# Interface changes in a minibinder against an SseB family protein

Target, an SseB family protein from Actinomycetes (possibly a single domain of it): MENDHVEPVEEGIYHVVRDPEFTALFMLGADDRAETVEDVDAELRLPDGSRWSASFMTLGAIERVMNRWRETGEYGGGAFFQCSDLVIVPKGGVAAMVDAFRAIVVEGPHGTLGNLE

Starting minibinder, 92 residues: SDEEILEQALREIERKKKFMIERGYVLALESFFKLLQHVKNAAERNGIDSSELEELEEDVEENPKKYSKEADVVFDELRELAEEVLEELRRQ

Structure prediction before any mutation:
């Protein structure tokens, strides 16, 4: 009967999740909810002091953005979608994104995430 | 604190500008609106005039195609407004 769960906290503009293996910071907008957000920029911090950039999106969020671009003419009218440091997650919510970070830490962030130094 | 929020927002605005320059055309406007909302909320919580932030927000919302190509311009405008909010907060 052990609670190993690291409780998230708000630190300035970030929603912060502290895991035993890393710290994850999510730049949520004021109207975003951690439980449901489908599009968020995040930072992974490792114990060696390195920092790594990710842009999390669900497939639904990508589709919605491309549909909007087609209507507005933003970003080439949605002829393509490309985003540096993109990590596609299977569902919304910071919990799924933390799961993705946990898997990325096992594999190593090099080549998957952007090094922020 | 709201001072810490504004300081972090200002640093993140500069990071996103560099990210846009170094990596080409990315989803900068999504980040812009999230940062703008943090700055606007901090201003409102402290009784600081947020009308220029509201005007900037409306301008970008009404002209998304233009600003998708000029995202660095609106990030600069947001930075200047955030600096004004921070200075006013510090005077209080």
């Amino acid at each position: 009967m052990e609670n190993d769960h690291v409780e998230p906290v708000e630190e300035g503009i970030y929603h912060v999740v502290r895991d035993p293996e890393f710290t994850a910071l999510f730049m949520l907008g004021a109207d975003d909810r951690a439980e449901t957000v489908e599009d968020v920029d995040a930072e992974l911090r490792l114990p060696d002091g390195s920092r790594w950039s990710a842009s999390f999106m669900t497939l639904g969020a990508i589709e919605r953005v491309m549909n909007r671009w087609r209507e507005t003419g933003e970003y080439g009218g949605g002829a393509f979608f490309q985003c540096s440091d993109l990590v596609i997650v299977p569902k919304g919510g910071v919990a799924a994104m933390v799961d993705a970070f946990r898997a990325i830490v096992v594999e190593g962030p090099h080549g998957t995430l952007g090094n922020l130094e | 604190s709201d001072e810490e929020i504004l300081e972090q927002a200002l640093r993140e605005i500069e990071r996103k500008k560099k990210f846009m320059i170094e990596r080409g055309y990315v989803l900068a406007l999504e980040s812009f609106f999230k940062l703008l909302q943090h700055v606007k909320n901090a201003a409102e919580r402290n009784g600081i005039d947020s009308s220029e932030l509201e005007e900037l927000e409306e301008d970008v919302e009404e002209n998304p195609k233009k600003y998708s190509k000029e995202a660095d311009v609106v990030f600069d405008e947001l930075r200047e407004l955030a600096e004004e909010v921070l200075e006013e907060l510090r005077r209080q």

Binder helix 1 lies along target G12, I13 and Y14 and continues past D41 and E43 to S84 and D85. The following binder loop meets a hydrophobic target patch that includes M57, W69, F81 and C83. Helix 2 runs beside target M27 to D32 and the acidic pair D39 and D41, while helix 4 touches the target stretch from T72 to Y75.

All structures and binding outcomes here come from computational prediction, with no laboratory measurement. Each design is made from, and compared with, the best sequence so far, called the template.

## 1. V26I and K65I

Binder V26, in the loop, makes a backbone hydrogen bond to target Y75, and binder K65, in helix 4, rests against target G73. Together the changes are predicted to be neutral, and the template stays as it is.

I26 keeps the bond and adds contact with target W69, Y75 and Q82. I65 reaches target T72, which binder P64 no longer touches. The added hydrophobic contact appears to bring no net gain.

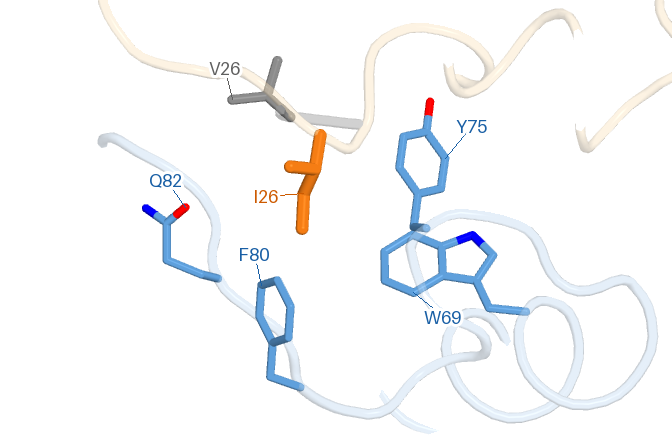
V26I beside target W69, Y75, F80 and Q82, with the old side chain in gray, the new one in orange and target residues in blue. Each close-up shows one of several predicted models, with close polar atoms joined by dashes; the text counts only contacts that most of the models share.

## 2. K34Q

Binder K34, in helix 2, touches target G29, forms a salt bridge with D32 and hydrogen-bonds to the backbone of D39. With glutamine the modelled interaction gets weaker, so lysine stays.

Q34 lies against target M27 and G29 without those polar links. Their loss may be costly when the replacement is itself polar and finds no partner for its amide.

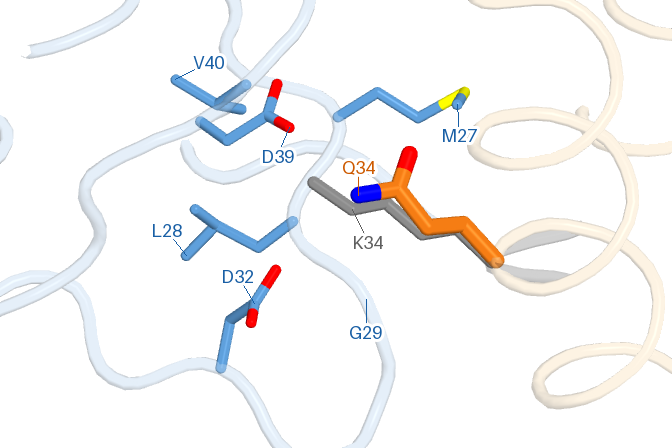
K34Q with nearby target residues, including M27, G29, D32 and D39.

## 3. V73E

Binder V73, in helix 4, has no persistent contact with the target. Predicted affinity is essentially unchanged with glutamate, and the change is dropped.

E73 also stays clear of the target, which probably explains why the added charge matters little.

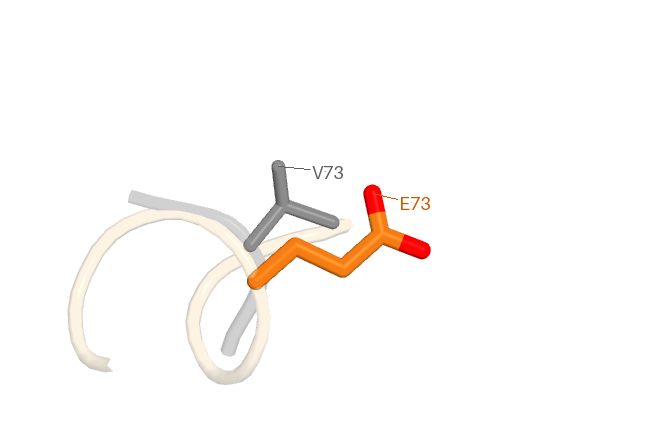
V73E, with no target residue close enough to be drawn.

## 4. E12D and K65G

Binder E12, in helix 1, lies against target I13 and M27 and hydrogen-bonds to Y14, while binder K65 touches target G73. The pair is predicted to be neutral and is not kept.

The shorter D12 loses target M27 but retains I13 and the bond to Y14. G65 only grazes target T72 to E74. Neither long side chain seems essential.

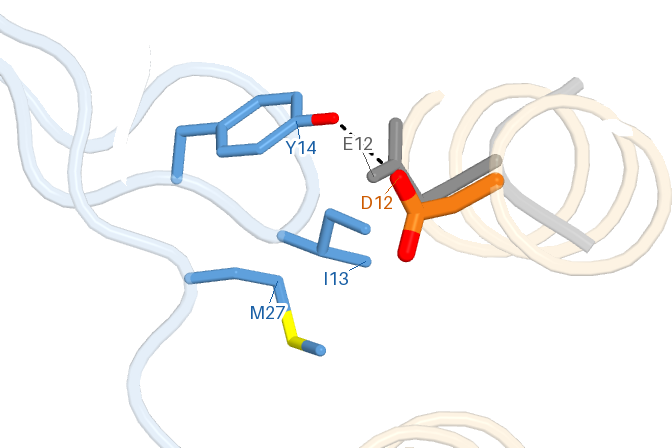
E12D beside target I13, Y14 and M27.

## 5. R15P

Binder R15, in helix 1, forms a salt bridge with target E43 and touches L116, with the positive target R51 close by. With proline the modelled interaction holds steady, and the template is unchanged.

P15 makes no lasting target contact, and proline usually strains a helix. The tolerance suggests that arginine contributes little overall, perhaps because repulsion from target R51 offsets attraction to E43.

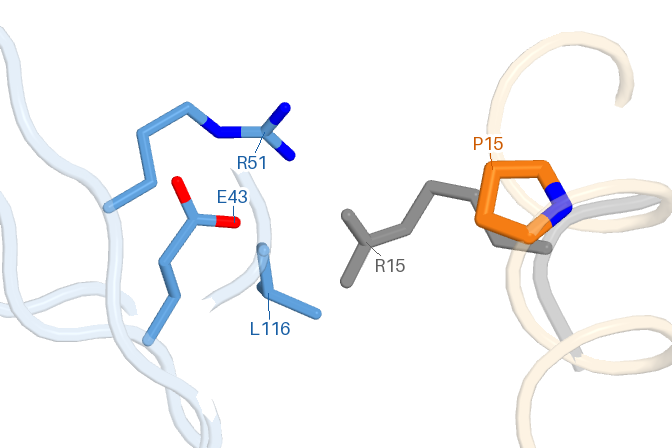
R15P near target E43, R51 and L116.

## 6. Q8I

Binder Q8, in helix 1, sits against target I13 and Y14 and hydrogen-bonds to the I13 backbone. Isoleucine is predicted to be neutral and is not carried forward.

I8 touches the same residues but cannot form the bond. Nonpolar contact may compensate for it.

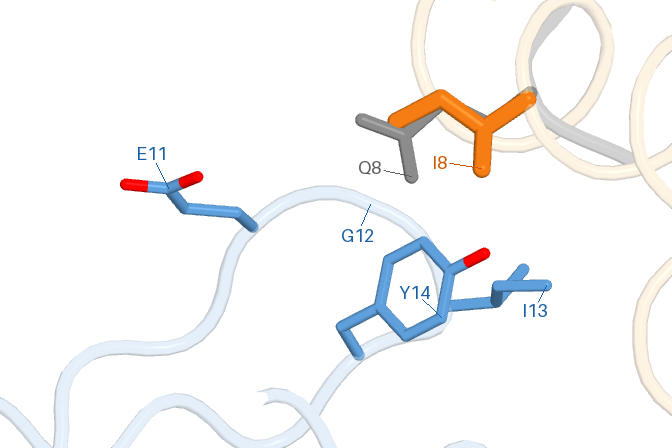
Q8I alongside target E11, G12, I13 and Y14.

## 7. S68A

Binder S68, in helix 4, contacts target E74 and Y75. Alanine leaves predicted affinity about the same, so serine remains.

A68 preserves these contacts, suggesting that the serine hydroxyl adds little here.

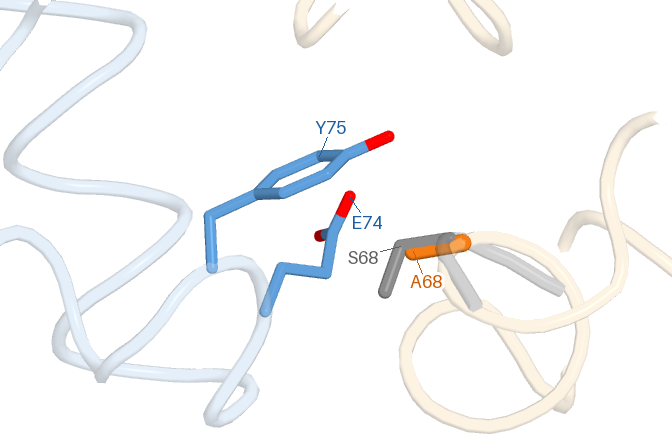
S68A next to target E74 and Y75.

## 8. E12L and K65N

Binder E12 contacts target I13 and M27 and hydrogen-bonds to Y14, and binder K65 meets target G73. The modelled interaction is about as strong after these changes, and neither is adopted.

L12 trades the bond for nonpolar contact with target Y14 while keeping I13 and M27, and N65 still touches target G73. The partly hydrophobic surface facing position 12 seems to accept either an acid or a leucine.

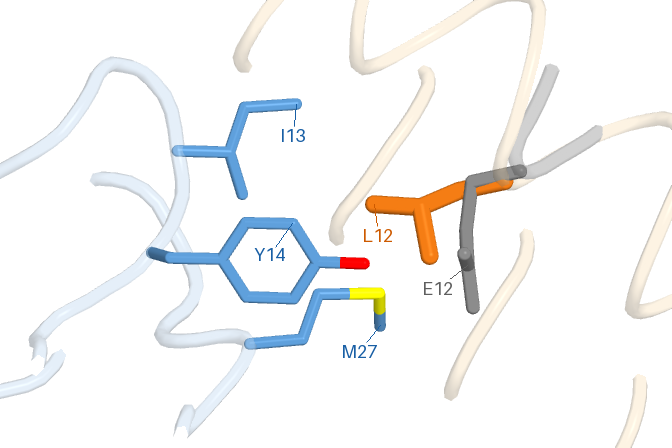
E12L with target I13, Y14 and M27.

## 9. Q8L

Leucine replaces binder Q8, which touches target I13 and Y14 and bonds to the I13 backbone. The change is predicted to be neutral, and the starting sequence remains the template.

Like isoleucine, L8 covers target I13 and Y14 without the hydrogen bond. That bond appears replaceable, however the aliphatic side chain branches.

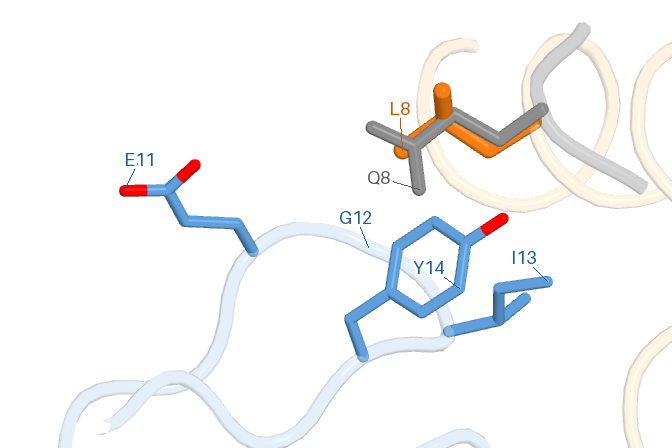
Q8L beside target E11, G12, I13 and Y14.

## 10. E4L

Binder E4, near the start of helix 1, has no stable target contact. With leucine, predicted affinity increases, and this design becomes the template.

L4 rests against target E10 and G12, extending the interface along the helix. Elsewhere, binder H38 gains contact with target A30, and binder F19 loses target S84. The benefit may come from the added packing, from removing a negative charge near an acidic target segment, or from both.

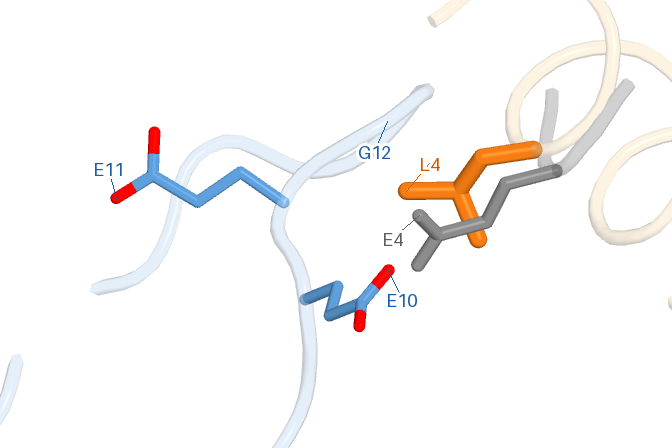
E4L near target E10, E11 and G12.

## 11. S31R

Binder S31, in helix 2, hydrogen-bonds to target D41. Arginine is predicted to be beneficial and joins L4 in the template.

R31 lies along target D39, V40 and D41 and forms salt bridges with the aspartates. A long, positive side chain probably complements this acidic patch better than serine does. In the binder loop, Y25 gains a hydrogen bond to target S55 and contact with C83, while binder V26 loses its backbone bond to target Y75.

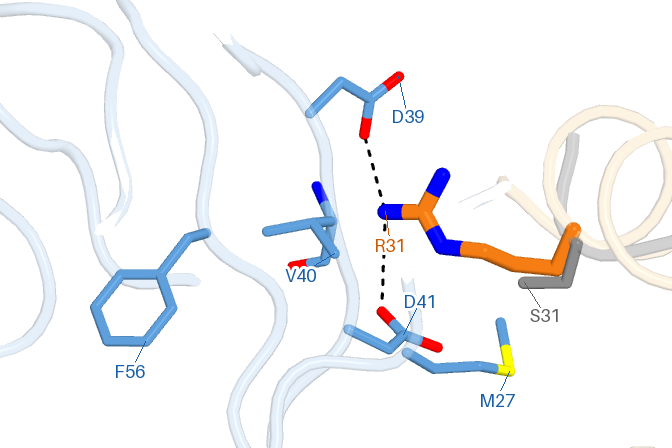
S31R with target M27, D39, V40, D41 and F56.

## 12. R15L

In the current template, binder R15 pairs with target E43 and sits near the like-charged R51. The modelled interaction gets stronger with leucine, which is carried forward.

L15 gives up the salt bridge and settles against target L116, which binder F19 now also touches. Binder K16 and R23 gain contact with target M27 and S84, respectively, although binder Y25 loses target S55 and C83. Proline also removed the charge, in an earlier template, without a predicted gain, so leucine's hydrophobic contact and its better fit to a helix are the likely advantages.

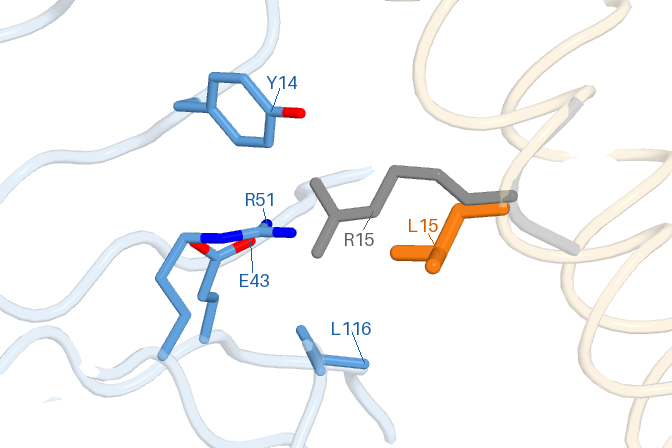
R15L among target Y14, E43, R51 and L116.

## 13. K34V

Binder K34 still touches target G29, pairs with D32 and bonds to the D39 backbone. Valine leaves predicted affinity roughly level and is not retained.

V34 contacts target M27 and G29, as glutamine did in design 2. A nonpolar side chain may suit that surface well enough to offset the lost polar links. The template also differs now, and binder R31, by engaging target D39, may make the lysine less important.

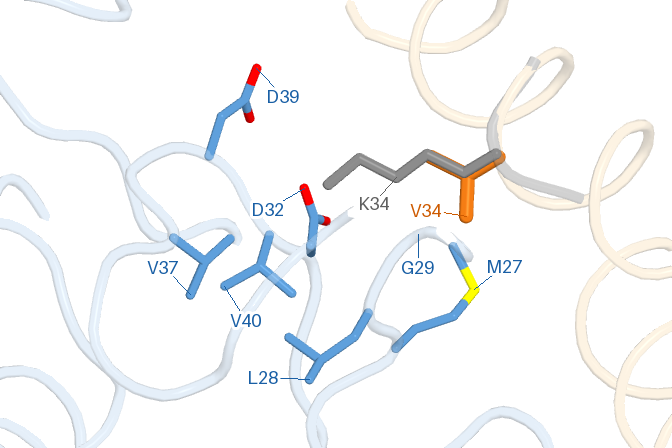
K34V with surrounding target residues, including M27, G29, D32 and D39.

## 14. L27V and L35Y

Binder L27, in the loop, sits against target M57, F81 and C83, and binder L35, in helix 2, against target M27. The combination is predicted to be deleterious, so both leucines stay.

The smaller V27 keeps the same partners, whereas Y35 only brushes target I13, M27 and D41. Binder K16 and R31 also lose contact with target M27. Disturbed packing around that methionine is a plausible cause, but valine may also fill its patch less well, and the effects cannot be separated.

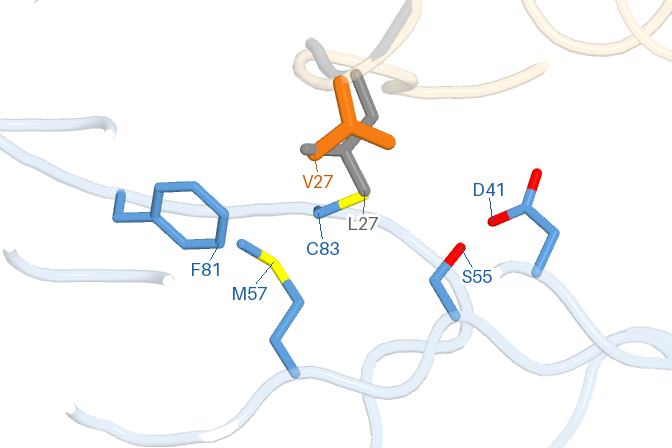
L27V with target D41, S55, M57, F81 and C83.

## 15. R11L and H38N

Binder R11, in helix 1, makes only marginal contact with target Y14. Binder H38, in helix 2, touches target I13, G29 and A30 and hydrogen-bonds to the L28 backbone. Predicted affinity decreases sharply, and the template is unchanged.

L11 has no consistent target contact. N38 keeps target I13 and bonds to the backbones of L28 and A30, but loses the packing against G29 and A30. The histidine ring may offer a fit that hydrogen bonds cannot replace, though the change at position 11 could also be responsible.

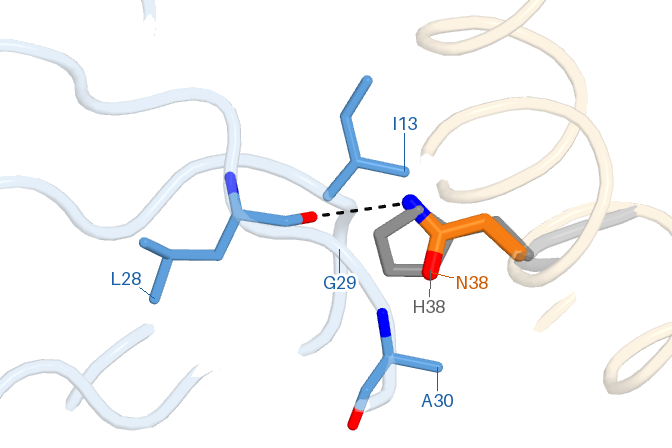
H38N beside target I13, L28, G29 and A30.

## 16. R31F

Binder R31 contacts target M27 and D39 to D41, with salt bridges to D39 and D41. The modelled interaction gets weaker with phenylalanine, and arginine is retained.

F31 touches target M27 and D41 but cannot pair with the acids, and binder K16 and L35 lose contact with target M27. This supports the inference that position 31 benefits from positive charge more than from bulk.

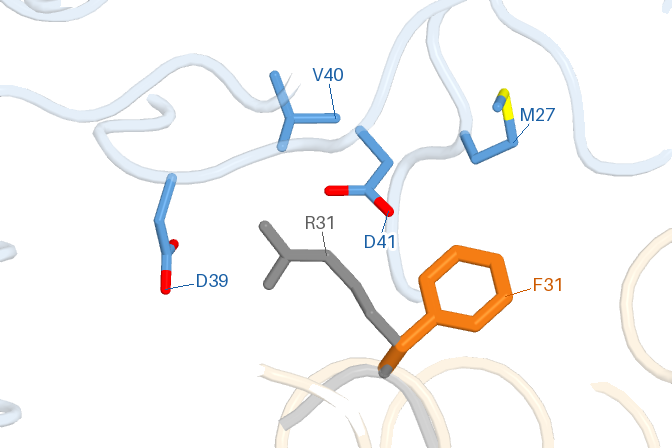
R31F next to target M27, D39, V40 and D41.

## 17. M20F and E30D

Binder M20, in helix 1, has no persistent target contact. Binder E30, in helix 2, forms a salt bridge with target R68 while lying near the negative D39. The changes are predicted to be beneficial together, and both enter the template.

F20 only skims target Y75, and D30 has the same charged neighbours as the glutamate. Binder Y25 regains its bond to target S55 and its contact with C83. A subtle repositioning of the loop may help, but the direct contacts do not explain the gain, and neither change can be credited alone.

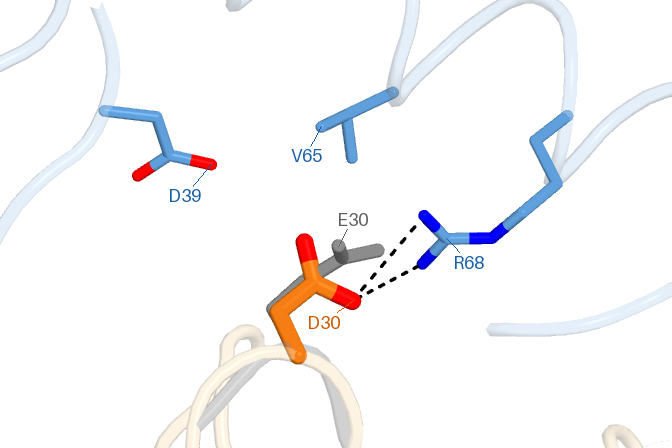
E30D with target D39, V65 and R68.

## 18. R23K

Binder R23, at the end of helix 1, touches target S84 and forms a salt bridge with D85. Lysine is predicted to be neutral, so arginine stays.

K23 reproduces these contacts, although binder Y25 loses a backbone bond to target Y75. Either positive side chain appears adequate.

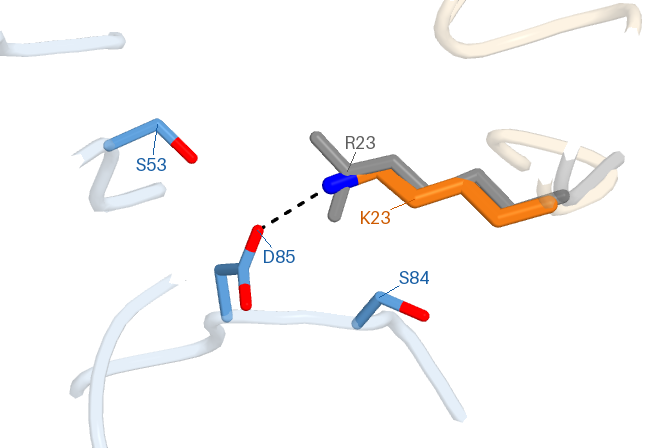
R23K near target S53, S84 and D85.

## The final design and what the target favors

Design 17 is the best overall. It carries E4L, R15L, M20F, E30D and S31R, and its confidently modelled interface is predicted to be far stronger than that of the starting binder.

Final sequence: SDELILEQALREIELKKKFFIERGYVLALDRFFKLLQHVKNAAERNGIDSSELEELEEDVEENPKKYSKEADVVFDELRELAEEVLEELRRQ

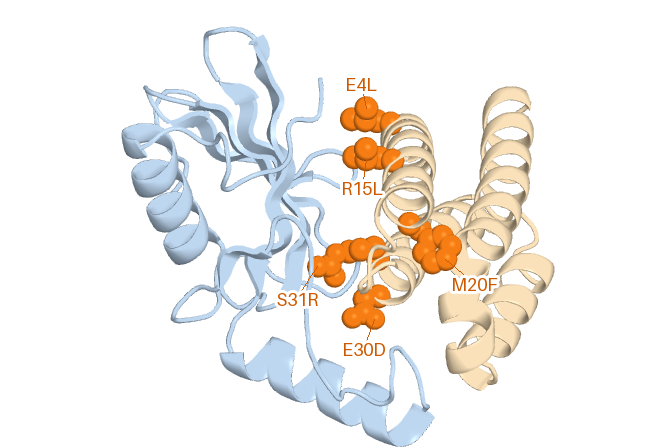
The whole final complex, with the target in pale blue, the binder in pale orange and side chains that differ from the start as orange spheres.

The predictions favor leucine at binder positions 4 and 15, facing target G12 and L116 respectively, and arginine at position 31, across from target D39 and D41. F20 and D30 are favored as a pair. Further salt bridges link binder K16, R23, D30 and K34 to target D41, D85, R68 and D32, in that order.

The predictions also favor keeping binder L27 on the hydrophobic patch, L35 on target M27 and H38 against the target loop from L28 to A30, along with binder R11, although this evidence comes only from paired changes. Binder positions 8, 12, 26, 65, 68 and 73 tolerate the replacements tried, and position 23 accepts lysine.

The changes predicted to weaken binding, and so the ones to avoid, are phenylalanine in place of R31, glutamine at position 34 (where valine is tolerated in a later template), L27V with L35Y and, most of all, R11L with H38N.